# Substitutions in a minibinder against translationally-controlled tumor protein

The target is translationally-controlled tumor protein.

Target sequence: MIVYYDIFSGDEMVSDGFPLKETGPFLEVECQMIPDGGSMATGQADEMQTVVNDVVRAHRLEQTTLHKKEYVTHLRTYVKSLEKAVQERGDQDMQEWNAAMTKATKEIVDSFEDWEFYVGESNDPNAMVVLLGMREDDTSFIRVFKDGLKTKA

Starting binder sequence: SEEQRAFNELYAEVPKTAMELIRALRRAVKKQKAEGDMASAEANAQLVKDTKAQMKELYDMDDPEEMRKYMQMLLPQFKGQLAAALAQLQ

Computed backbone of the complex, before any changes:
């Protein structure tokens, strides 16, 4: 199992223990809602209504609530920090990277109401904000910026 | 403060309930299309659009007091709509 960590905070974000795919500048992870507490073995409990996202639990992501203006400010700062990191790697065309990121960030902000927001375990204010959304088939997925991830901290 | 804690709880619960509602409505639309009940499917698809528009309006507000009042109106509305959508899925 390969775990992907935030390059700024070192927090766990996602892993290949769940279905992954790249979508432009994003890595997307398919999620399932699973019972919280896991005591289904009793068979008598009708308190099995509490569920959690399996990826969120596995990587100790914490739900956060952001005003749209706060998110836009964070996102702008985050992308600037990410640009510097990607530029220092020296393995990408920075004009193409910036164009793709401008399109990607605009897409997120234009659909702000479609997302739930999560942060890594350390709650580092400079770290990536993780997105949780829905597919048309009623399944959940997580979206992260692939260039903001590293393997093996 | 108690007021800030109440606001924070609403700001967490309202988006969560809206997401659950949208998910339930989309499932109802699929079921109703498969059953040939296009009128119900169209009504529920419109409710998805309406729910998203209300959340966009909330997120575009600048005044915390207006936001709090709108969330206080939205939460019981979304919960009632969610219950109705879940009933359509049985």

Every structure and binding outcome described here is predicted by computation, not measured.

## R26Q+V29I

With the starting binder as the baseline, what does R26Q+V29I do in helix 1?

Result: Predicted binding is weaker. Binder R26 only grazes target M134 and R135, and binder V29 has no lasting contact, so the old contacts do little to explain the loss. The mutant cannot be placed reliably on the target, leaving its new contacts unknown.

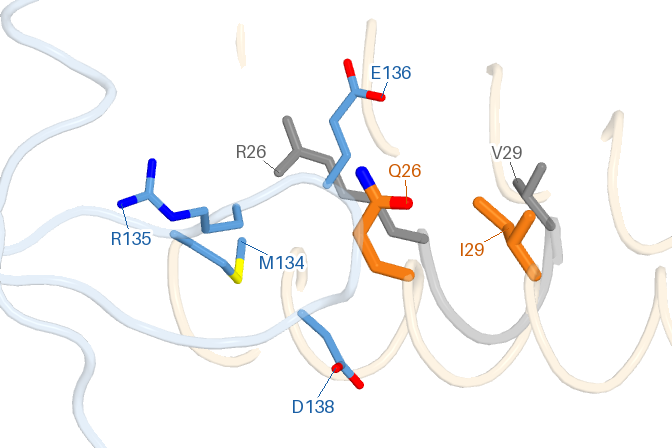
R26Q+V29I near target M134, R135 and D138, with old side chains gray, new ones orange and target residues blue. In every panel, a dashed line is a polar contact in that particular model; the text follows the consensus of the predictions, so the two can differ.

## Y11V+Y59R

What happens when Y11V+Y59R replaces tyrosines in helices 1 and 2?

Result: The pair is predicted to be highly damaging. In the baseline, binder Y11 lies against target T65, L66 and H67 and hydrogen-bonds to the L66 backbone, while binder Y59 rests on target K68, F112 and E113. Losing both rings probably removes much of this packing, and no dependable complex emerges.

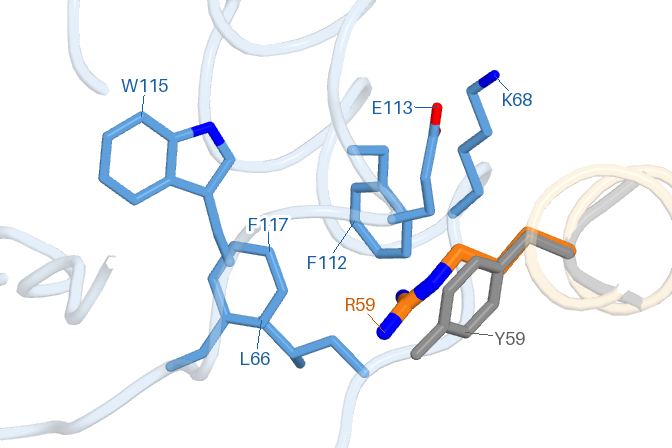
Y59R overlaid on the baseline pose, near target K68, F112 and E113.

## A12L+R23F

How does helix 1 respond to the more hydrophobic A12L+R23F?

Result: There is a large predicted loss, with no clear binding position. Binder A12 only brushes target T65, whereas binder R23 leans on target M134 and hydrogen-bonds to target S140. Phenylalanine cannot make that bond, though the added bulk of leucine may also matter.

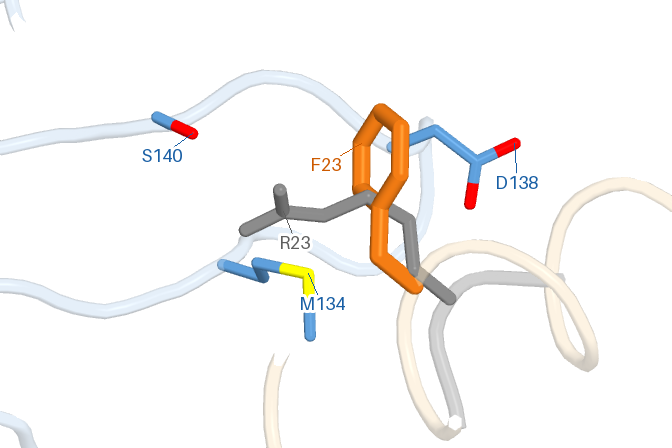
R23F beside target M134, D138 and S140.

## M55Q

What follows from M55Q, a polar substitution in helix 2?

Result: It is computed to be unfavorable, and the mutant's placement is uncertain. The faint contact between binder M55 and target E113 offers little explanation. Methionine might instead help the binder's own helices pack together.

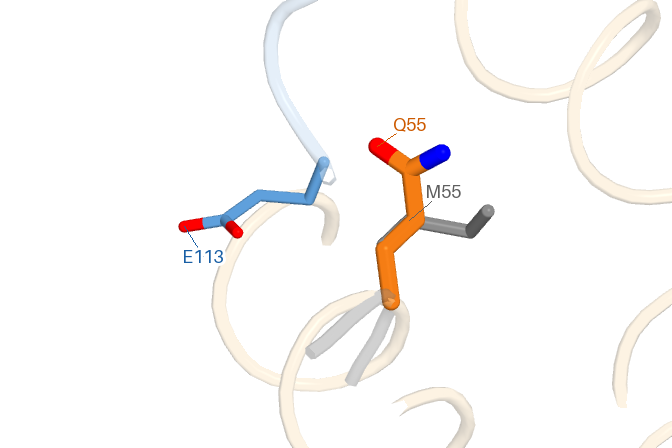
M55Q beside target E113.

## Y11F+R23Q

How does Y11F+R23Q fare in helix 1?

Result: By the model, this mutant is much less likely to bind and has no settled position. Phenylalanine keeps the ring of binder Y11 but lacks the hydroxyl for bonding to the target L66 backbone. Glutamine is shorter than arginine and may reach target M134 and S140 less well. Either change could be responsible.

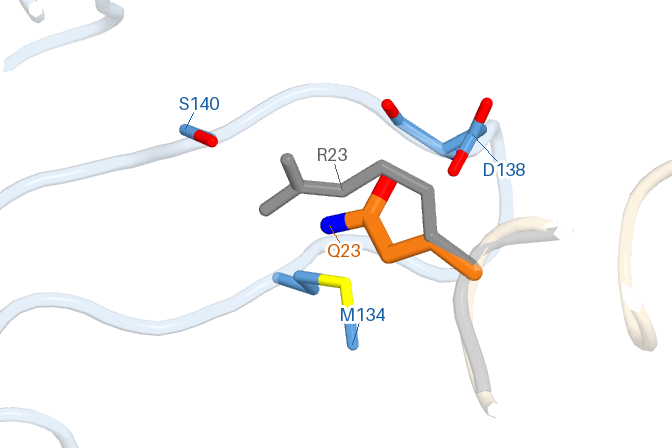
R23Q superimposed on the baseline pose, with target M134, D138 and S140.

## R23L

What does R23L do by itself?

Result: Predicted binding is far weaker, with no trustworthy pose. Leucine could in principle pack against target M134, but it cannot hydrogen-bond to target S140. This isolated change suggests that binder position 23 needs arginine's reach or charged tip.

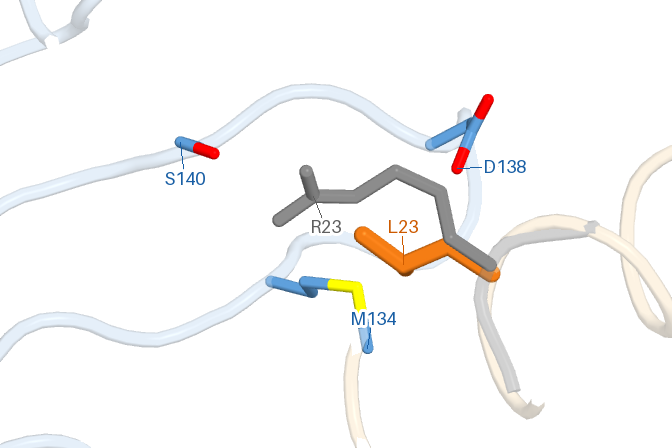
R23L laid over the baseline pose, near target M134 and S140.

## Y59M

What is the effect of Y59M in helix 2?

Result: The substitution is predicted to be damaging, and the new contacts cannot be assigned. A flexible methionine probably covers target K68, F112 and E113 less well than the flat tyrosine ring does.

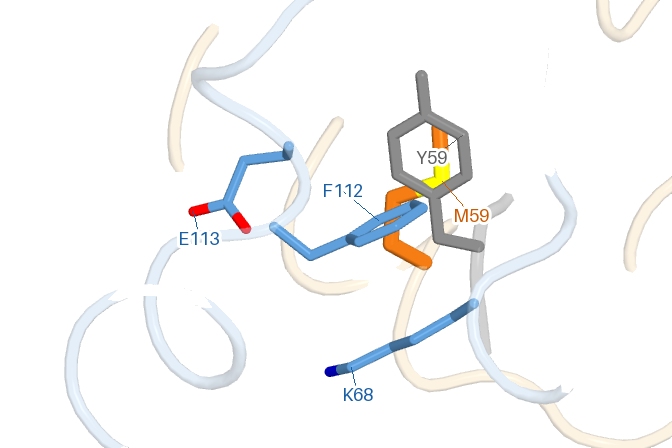
Y59M with target K68, F112 and E113.

## R23Y

What if R23Y puts a ring with a hydroxyl into helix 1?

Result: This is computed to be strongly unfavorable, leaving the binding position unresolved. Although tyrosine can donate a hydrogen bond, it is rigid and neutral, and may be unable to mimic the way arginine meets target M134 and S140.

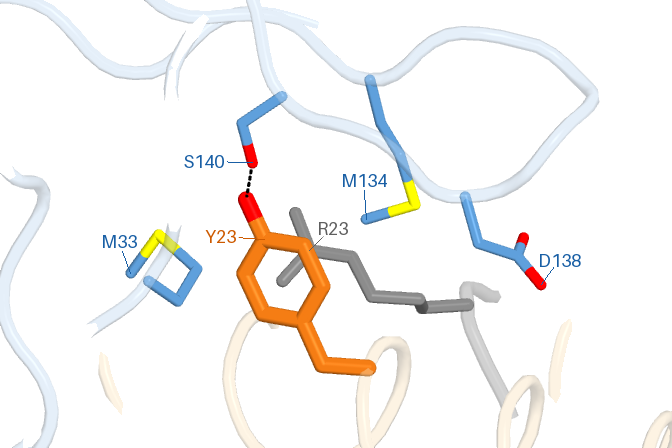
R23Y among target M33, M134, D138 and S140.

## R26S+Y59F

How does R26S+Y59F, which trims side chains in helices 1 and 2, compare with the baseline?

Result: The predicted loss is large, and no convincing complex forms. Serine may give up the light contact of binder R26 with target M134 and R135. Phenylalanine removes only the hydroxyl from the ring facing target K68, F112 and E113. That hydroxyl may matter, but a double mutant cannot establish it.

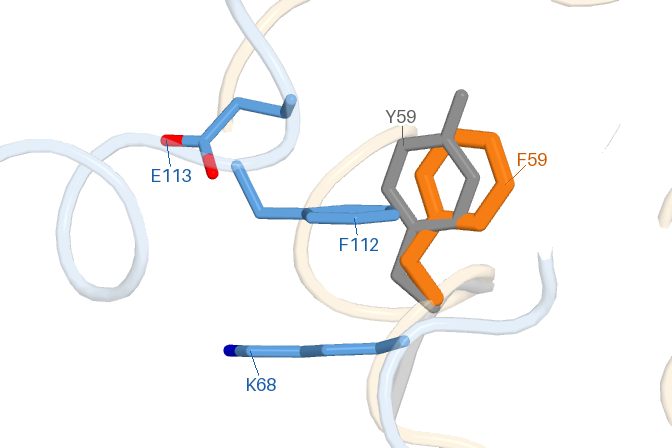
Y59F overlaid on the baseline pose, beside target K68, F112 and E113.

## Y11E+R23I

What comes of Y11E+R23I, an acid and a branched hydrophobe in helix 1?

Result: The model makes binding much less likely and gives no reliable arrangement. Glutamate lacks the ring that lies along target T65, L66 and H67, and isoleucine cannot hydrogen-bond to target S140. Both losses plausibly contribute.

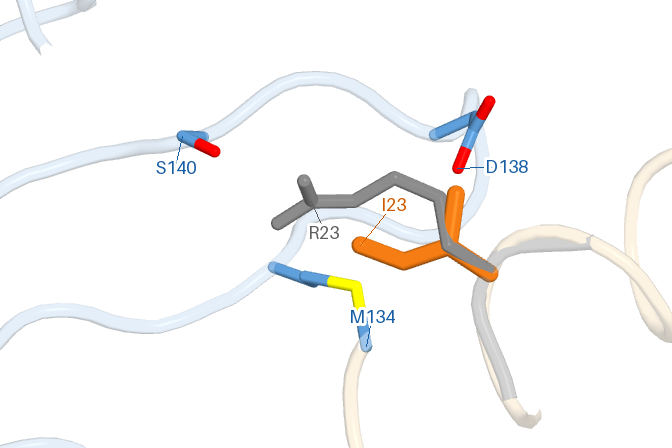
R23I superimposed on the baseline pose, near target M134 and S140.

## Y59L

How does the aliphatic substitution Y59L fare in helix 2?

Result: Predicted binding is weaker, and the pose is uncertain. Like methionine, leucine is hydrophobic without being aromatic, which suggests that the surface formed by target K68, F112 and E113 prefers tyrosine's shape or hydroxyl.

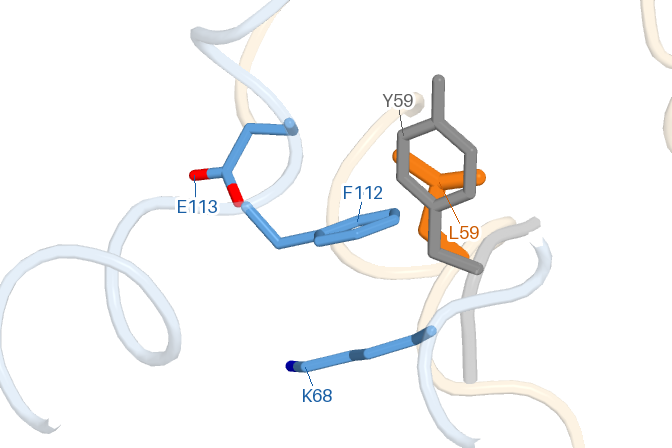
Y59L next to target K68, F112 and E113.

## M19Q+K52E

What happens when M19Q+K52E adds polarity to helix 1 and reverses a charge in helix 2?

Result: The combination is predicted to be severely damaging, with no well-defined complex. In the baseline, binder M19 sits against target E116 and M134, and binder K52 forms a salt bridge with target D114. Glutamine may pack less well and glutamate would probably repel D114, but their shares cannot be separated.

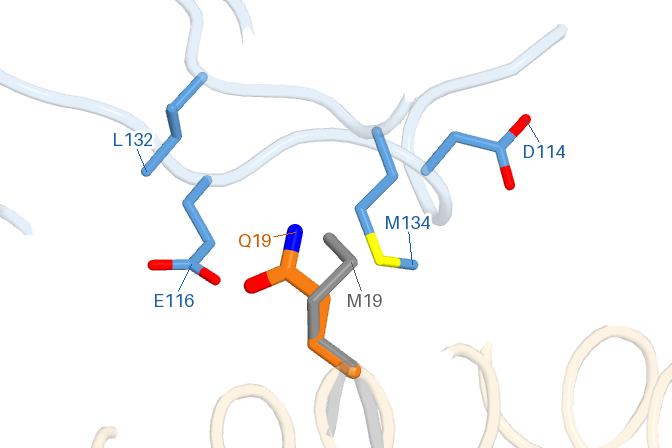
M19Q laid over the baseline pose, with target D114, E116 and M134.

## P15Q+R26Q

What does P15Q+R26Q do by placing two glutamines in helix 1?

Result: It brings a large predicted gain and becomes the baseline. Binder P15 has no persistent contact, but Q15 lies against target T65 and hydrogen-bonds to the target L66 backbone. Binder Q26 remains peripheral, grazing target M134 and D138.

Elsewhere, binder N8 gains a hydrogen bond to target H67, and binder K56 gains one to the target D110 backbone plus a salt bridge with target E113. Binder Y11 loses its packing against target T65.

Replacing proline may also make the helix more regular. The new contacts, and the earlier loss with R26Q+V29I, point toward P15Q, but neither substitution is tested alone.

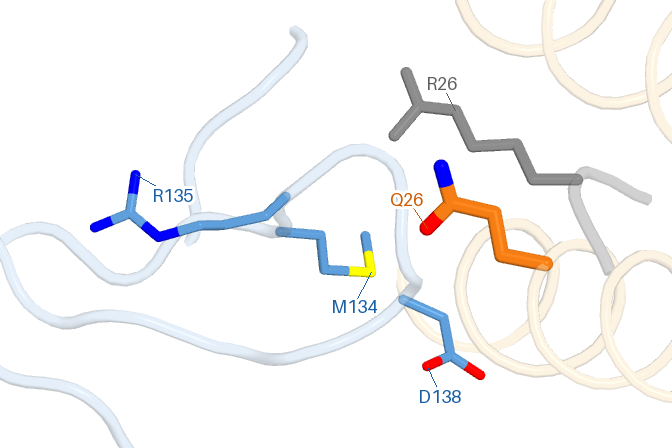
R26Q beside target M134, R135 and D138.

## M19F

With P15Q+R26Q in place, what is the effect of M19F in helix 1?

Result: Predicted binding is stronger, and M19F is carried into the baseline. Where binder M19 rests only on target E116, F19 reaches target Q63, E116 and F117. The broad ring probably fills this part of the surface better.

Neighboring contacts shift too. Binder R23 moves its packing from target M134 to M33, binder Q26 settles against target M134, and binder R27 meets target V51. Binder I22 leaves target M134, and binder K56 loses its bond to the target D110 backbone.

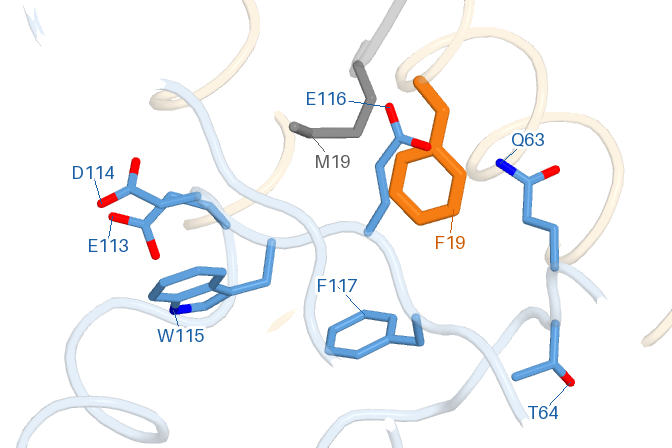
M19F among target Q63, E116 and F117.

## K56A+L89G

How does K56A+L89G, which shortens side chains in helices 2 and 3, compare with this baseline?

Result: It is computed to be very unfavorable, yields no reliable pose and is not kept. Alanine is probably too short to replace binder K56 against target E113. Binder L89 has no stable target contact, though glycine could loosen the end of its helix, so the cause remains open.

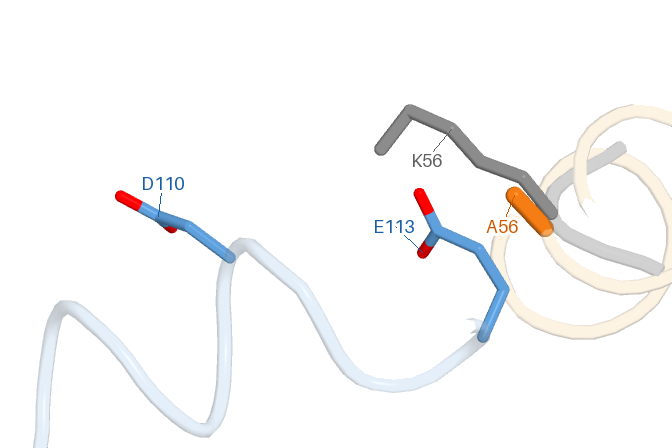
K56A overlaid on the baseline pose, near target D110 and E113.

## P15Q+M19F+R26Q

Which design is best overall?

It is the one carrying P15Q+M19F+R26Q, whose predicted binding is far stronger than the starting binder's and whose interface is modelled with confidence.

Final binder sequence: SEEQRAFNELYAEVQKTAFELIRALQRAVKKQKAEGDMASAEANAQLVKDTKAQMKELYDMDDPEEMRKYMQMLLPQFKGQLAAALAQLQ

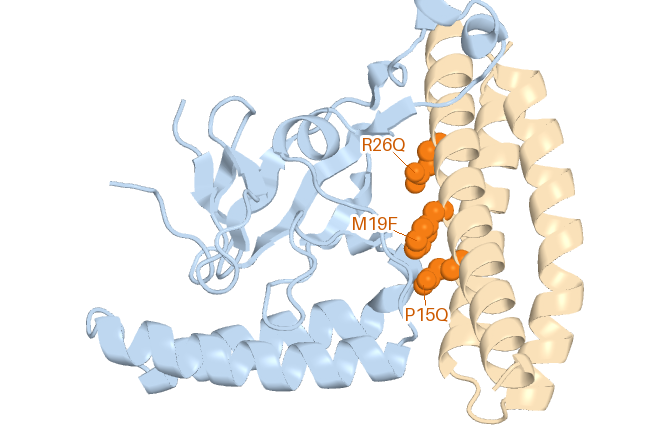
The final complex, with the target pale blue, the binder pale orange and the P15Q+M19F+R26Q side chains as orange spheres.

What does this target want from a binder?

Along helix 1, the predictions favor aromatic packing combined with hydrogen-bond donors. Binder Y11 and Q15 both bond to the target L66 backbone, flanked by binder F7 on target H67 and binder A12 on target T65. At binder position 19, phenylalanine is preferred to methionine and spans target Q63, E116 and F117, while binder Q26 covers target M134. Position 23 favors arginine, which in the final model lies on target M33 and forms a salt bridge with target E116.

In helix 2, the predictions favor tyrosine at 59, against target F112 and E113, and probably the long lysine at 56, also against E113. Complementary charges complete the interface: binder K33, K52 and D60 pair with target D138, D114 and K68, respectively.

The clearest changes to avoid, by the model, are leucine or tyrosine at 23 and methionine or leucine at 59. Replacing binder Y11, making position 19 polar, reversing the charge at 52 and shortening 56 also look unfavorable, though that evidence comes only from double mutants.